User: What chemical problem does this site on the Roadblock/LAMTOR2 domain-containing protein from Methanosarcinales pose for a nanobody? Numbering runs sequentially along each chain.

Target: MVLPKEGGLTKSDELKSVLKDIELIGDIQASSIVSKDGLMMVSDCTGNVDADLIGAMVAMLIRSAGHVVEELQKGGVEYLLLHTESGDILIMNVCSGAILCVVTDKYENLGLTIVGMKKASDKIKNILGG

Starting nanobody: QVQLQESGGGLVQAGGSLRLSCAASGSISGNNFTGWYRQAPGKEREFVAAISSDGFPDYADSVKGRFTISRDNAKNTVYLQMNSLKPEDTAVYYCAVFLFGPDAKAYWGQGTQVTVSS

Model: The binder must cover a greasy helical patch, the target's Leu53, Ala56, Met57 and Met60, while accommodating the charged Asp37, Asp50, Asp52 and Arg63 around it. All structures and outcomes here are computed predictions, not assay results. Each mutant is compared with the template, the best design so far.

User: What happens to binding in the F98A/L99Y mutant?

Model: It likely drops sharply. In the binder's CDR3, Phe98 rests on target Leu53 and Ala56, while Leu99 only grazes Leu53. The mutant has no reliable pose, perhaps because alanine leaves that patch uncovered.

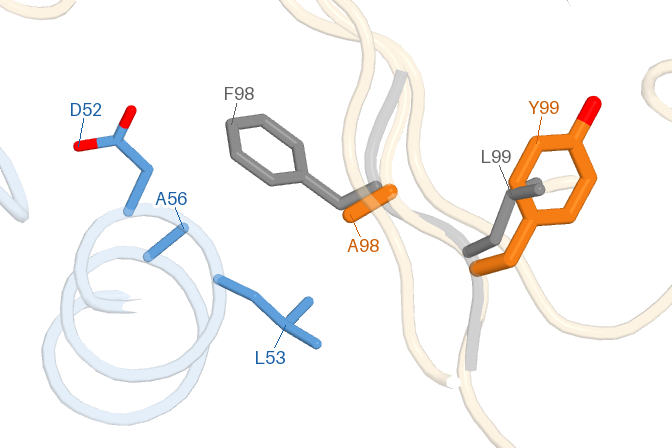
F98A/L99Y overlaid on the template's pose, with old side chains gray, new ones orange, and target Asp52, Leu53 and Ala56 blue. Each close-up shows one of several predicted models, with close polar atoms joined by dashes; the text follows the consensus of the predictions, so the two can differ.

User: Does F98L/K105Y reduce affinity?

Model: Yes, predicted affinity falls greatly, and no convincing complex emerges. Leucine keeps binder position 98 greasy but lacks the flat ring, while tyrosine replaces a CDR3 lysine that skims target Asp50 and Leu53. Either could be responsible.

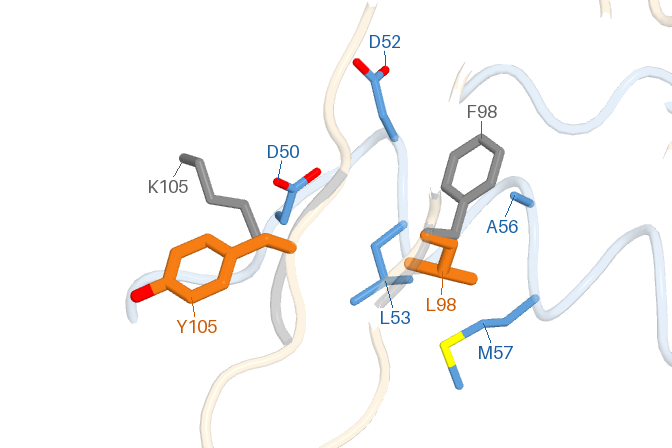
F98L/K105Y overlaid on the template's pose, near target Asp50, Leu53 and Ala56.

User: Is L99I/A106M binding stronger or weaker?

Model: Much weaker, by prediction. In CDR3, binder Ala106 makes a backbone hydrogen bond to target Asp50 and sits against Asp52. Methionine may be too long there, though the mutant's placement is too uncertain to tell.

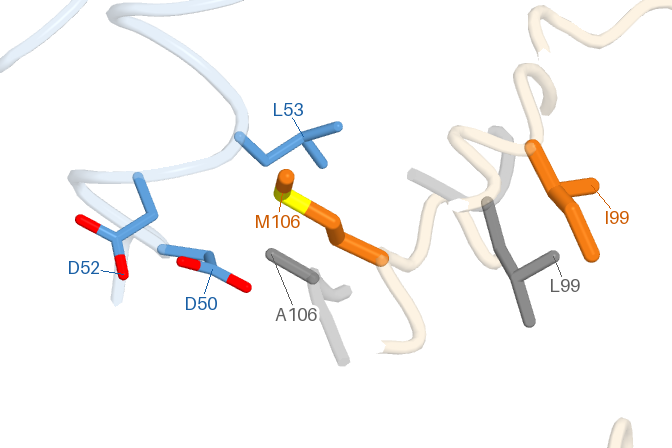
L99I/A106M beside target Asp50, Asp52 and Leu53.

User: Does F33W/D58W make the binder less effective?

Model: Yes, far less in the model, with no dependable pose. The binder's CDR1 Phe33 covers target Ala56 and Met60, and its CDR2 Asp58 forms a salt bridge with target Arg63 and a hydrogen bond with His67. The tryptophans add bulk and remove that negative charge.

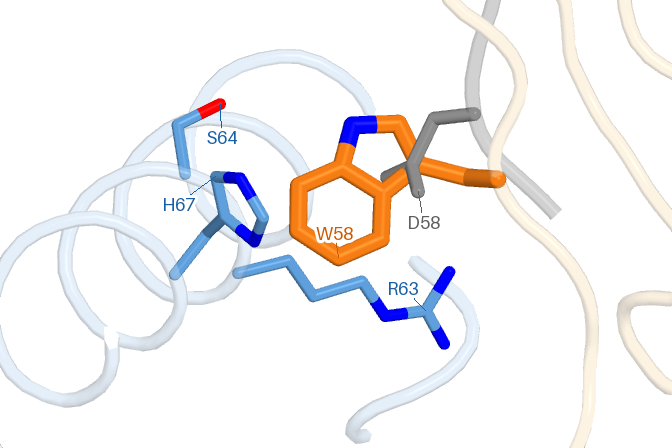
D58W beside target Arg63, Ser64 and His67.

User: If F33M/F98M/F100M were made, would it lose grip?

Model: Yes, its grip is expected to loosen greatly. Three binder rings disappear, including CDR3 Phe100, which lies on target Leu53 and Met57. No clear binding arrangement remains, suggesting that flexible hydrophobic chains cannot replace all three.

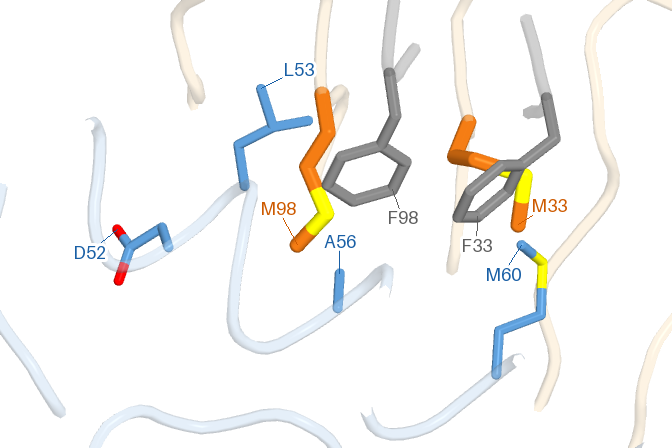
F33M/F98M beside target Leu53, Ala56 and Met60.

User: Characterise the binding outcome of F33E/F98W/K105R.

Model: Severely impaired, as modelled, with no trustworthy pose. The binder's Glu33 would put a charge against target Ala56 and Met60, and its Trp98 may crowd the helix. Its Arg105 preserves the peripheral positive charge.

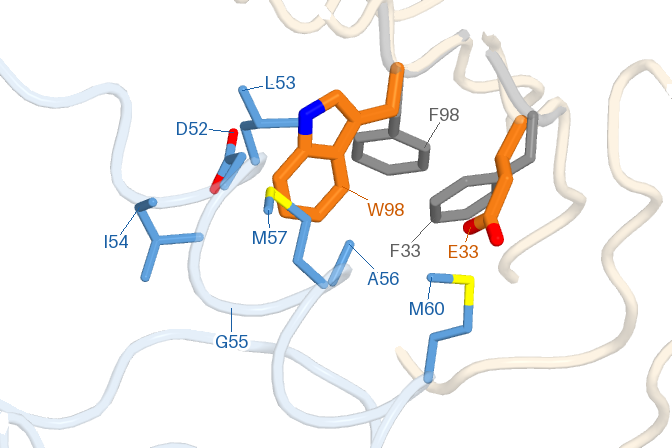
F33E/F98W overlaid on the template's pose, near target Leu53, Ala56 and Met60.

User: What happens to binding with F33L/D58S?

Model: It likely goes far down. Leucine offers target Met60 less surface, and serine cannot form the salt bridge to target Arg63. The mutant cannot be placed reliably, and the starting design remains the template.

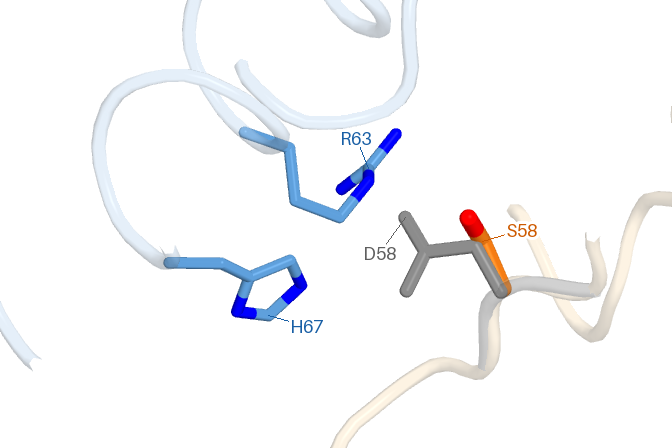
D58S overlaid on the template's pose, near target Arg63 and His67.

User: Does F100V/A106S reduce affinity?

Model: No, it raises predicted affinity, and both swaps enter the template. Binder Val100 only brushes target Leu53, but binder Phe33 now reaches Leu53 and Met57, plausibly using room the old ring vacates. Binder Ser106 keeps the backbone bond to target Asp50 and trades Asp52 packing for another hydrogen bond to Asp50.

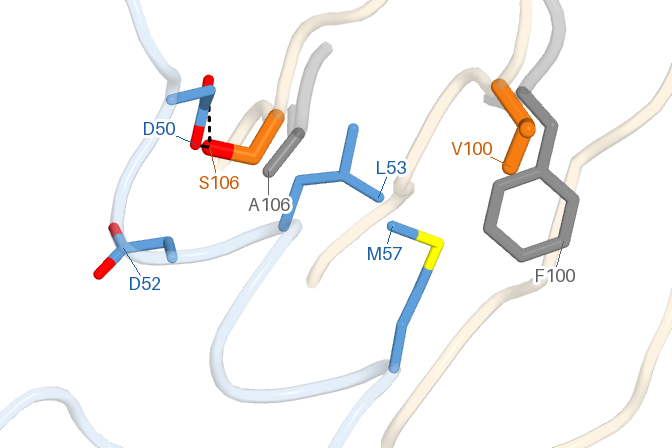
F100V/A106S beside target Asp50, Asp52, Leu53 and Met57.

User: Stronger or weaker for V100R/S106G?

Model: Far weaker in the prediction, without a credible pose. Arginine brings a long, charged chain near the target's greasy Leu53. Glycine removes serine's hydroxyl and may loosen the backbone that bonds to target Asp50.

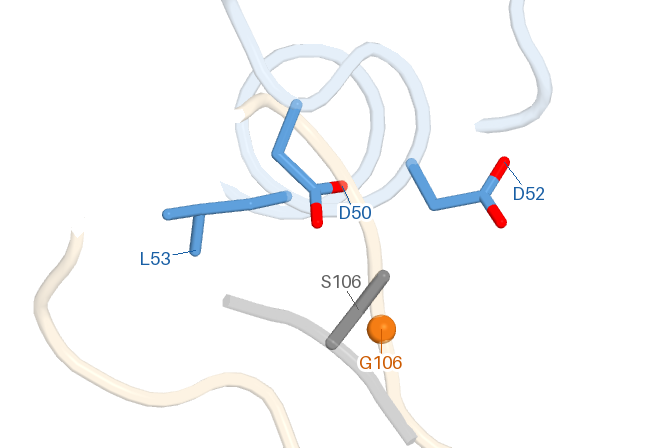
S106G overlaid on the template's pose, near target Asp50, Asp52 and Leu53.

User: Does F98M/K105R render the binder less effective?

Model: Yes, computed binding is much poorer and the pose uncertain. Binder Phe98 lies across target Asp52, Leu53 and Ala56 in the template. Since K105R is a conservative swap at the edge, the lost ring is the likelier cause.

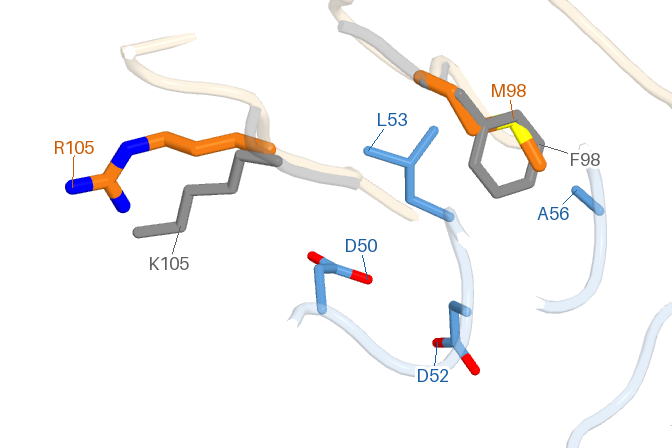
F98M/K105R overlaid on the template's pose, near target Asp50, Asp52, Leu53 and Ala56.

User: Would D103N/A104G lose grip?

Model: No, its modelled grip tightens, and both swaps carry forward. In the binder's CDR3, position 103 has no lasting contact before or after, while Gly104 skims target Asp50 as well as the Leu53 that alanine grazes. Binder Val100 gains packing against target Met57. Glycine may let the loop settle, or losing a charge may help near the acidic rim.

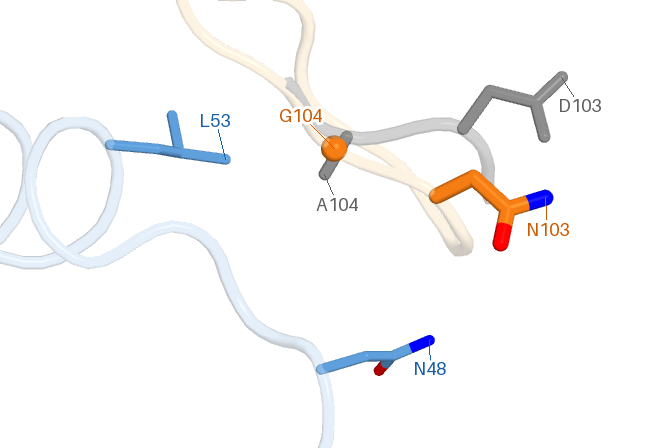
D103N/A104G beside target Asn48 and Leu53.

User: Characterise binding for A50L/V100F/K105R.

Model: Impaired, by prediction. The binder's CDR2 Leu50 gains contact with target Met60, its Phe100 covers Leu53 as well as Met57, and its Arg105 stays peripheral. However, binder Phe33 loses target Leu53, Ala56 and Met57, so the added bulk may displace a more useful ring.

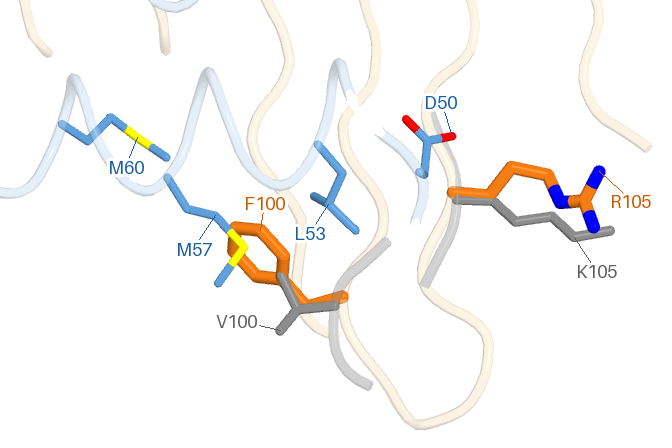
V100F/K105R beside target Asp50, Leu53, Met57 and Met60.

User: What happens to binding with V100F/G104A/S106A?

Model: It likely falls steeply. Binder Phe100 again takes target Leu53 and Met57 at Phe33's apparent expense, while Ala104 remains marginal. The binder's Ala106 keeps only the backbone bond to target Asp50, and its Phe98 loses Asp52. A hydrogen bond gained between binder Asp58 and target His67 does not appear to compensate.

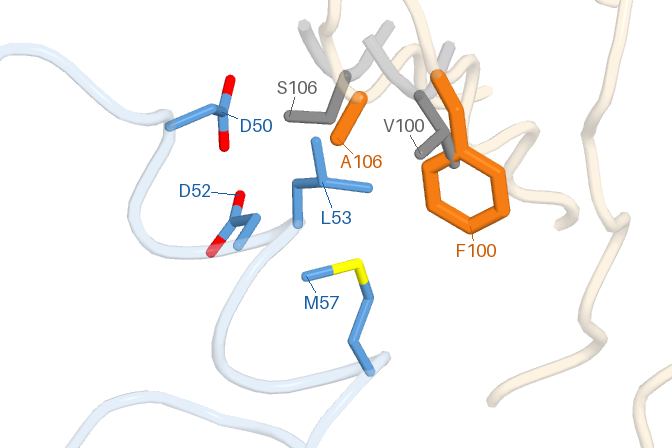
V100F/S106A beside target Asp50, Asp52, Leu53 and Met57.

User: Does S53N/P57L/S106A reduce affinity?

Model: No, computed affinity rises, making this the template. Binder Ala106 trades serine's extra bond to target Asp50 for packing against Asp52. The binder's CDR2 positions 53 and 57 make no steady contact before or after, yet its Phe56 now meets target Met60, and its framework Glu44 and Arg45 meet target Met1 and Leu39, respectively. Replacing proline may reshape CDR2, but no swap is isolated.

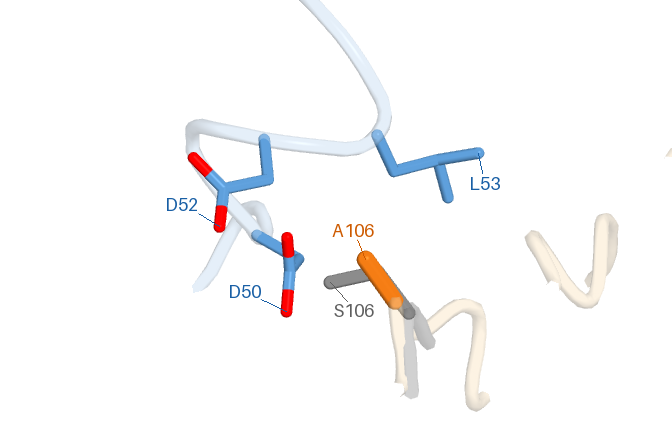
S106A beside target Asp50, Asp52 and Leu53.

User: Is F98L/A106G stronger or weaker?

Model: Much weaker, as predicted, with no well-defined complex. Both swaps trim binder side chains that lean on target Asp52, and losing the ring probably also uncovers target Leu53 and Ala56.

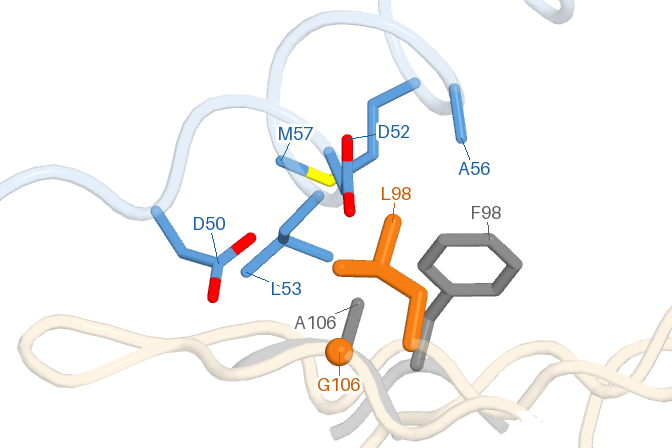
F98L/A106G overlaid on the template's pose, near target Asp50, Asp52, Leu53 and Ala56.

User: Does F33M/F56Y make the binder less effective?

Model: Yes, far less by prediction. Binder Met33 holds only target Met60, giving up Leu53, Ala56 and Met57. Binder Tyr56 keeps its Met60 contact and adds a hydrogen bond to target Ser64, apparently too little to offset the lost hydrophobic cover.

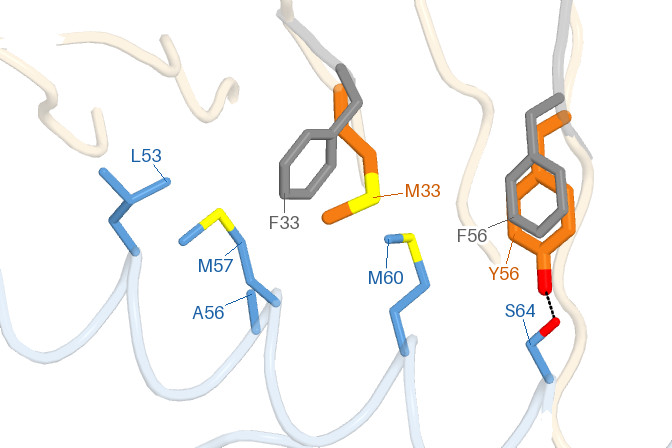
F33M/F56Y beside target Leu53, Ala56, Met57, Met60 and Ser64.

User: Would L57P/V100F/G104A lose grip?

Model: Yes, its expected grip loosens greatly. Binder Phe100 again covers target Leu53 and Met57 while Phe33 loses both. The binder's Pro57 and Ala104 change no direct contacts, but its Phe56 leaves target Met60, consistent with proline affecting CDR2's shape.

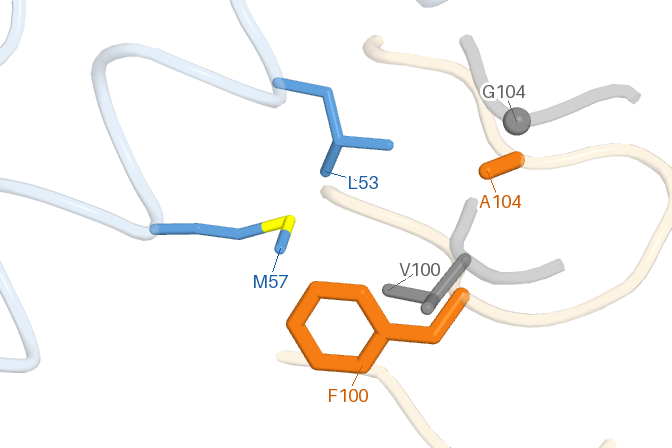
V100F/G104A beside target Leu53 and Met57.

User: Characterise the outcome of F56N/F98Y/K105N.

Model: Heavily impaired predicted binding, with the pose unresolved. The binder's Asn56 is a polar partner for target Met60, its Tyr98 may bury a hydroxyl, and its Asn105 removes a positive charge near target Asp50. Any of these could contribute.

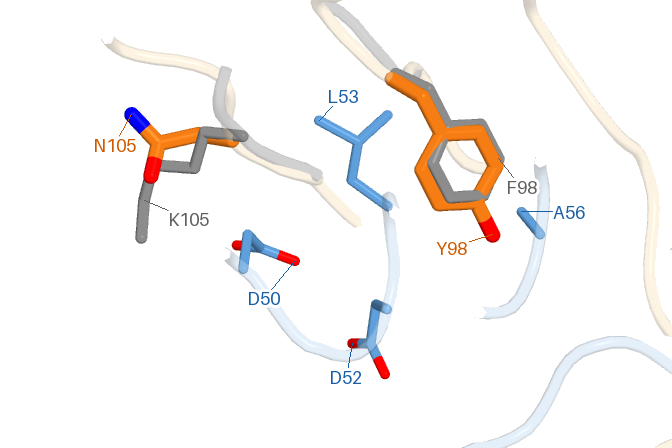
F98Y/K105N overlaid on the template's pose, near target Asp50, Asp52, Leu53 and Ala56.

User: Which design comes out best overall?

Model: The one carrying S53N/P57L/F100V/D103N/A104G, with position 106 back at alanine. It is predicted to bind far better than the start, with a confidently modelled interface.

Final nanobody: QVQLQESGGGLVQAGGSLRLSCAASGSISGNNFTGWYRQAPGKEREFVAAISNDGFLDYADSVKGRFTISRDNAKNTVYLQMNSLKPEDTAVYYCAVFLVGPNGKAYWGQGTQVTVSS

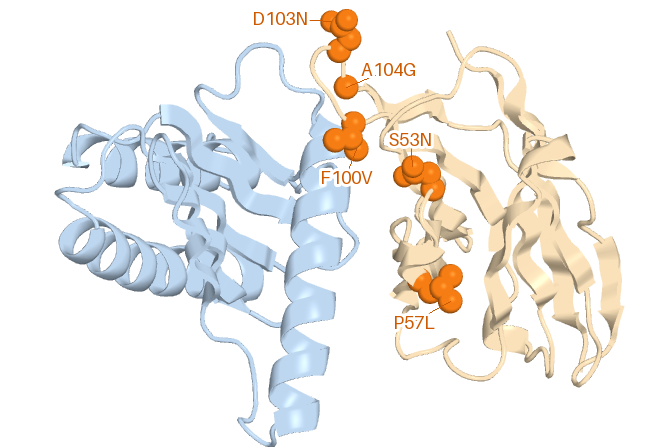
The final complex, with the target pale blue, the binder pale orange, and side chains that differ from the start as orange spheres.

User: What does this target want from a binder?

Model: The predictions favor phenylalanine at binder positions 33 and 98, together covering the target's helix from Asp52 to Met60, with binder Phe56 also on Met60. They favor a compact valine at 100, which seems to leave Phe33 room, and alanine or serine at 106, bonding through the backbone to target Asp50. The binder's Asn53, Leu57, Asn103 and Gly104 may help indirectly.

Around the patch, binder Asp58 supplies a negative charge for target Arg63. The binder's framework Phe47 and Trp108, never swapped, pack against and hydrogen-bond to target Asp37 and Asp52, respectively.

The predictions argue against replacing the binder's Phe33, Phe98 or Asp58, putting bulk at 100, or using glycine or methionine at 106, although every swap comes with others, so these preferences are inferred. Above all, they favor keeping both central rings seated over gaining a contact at their expense.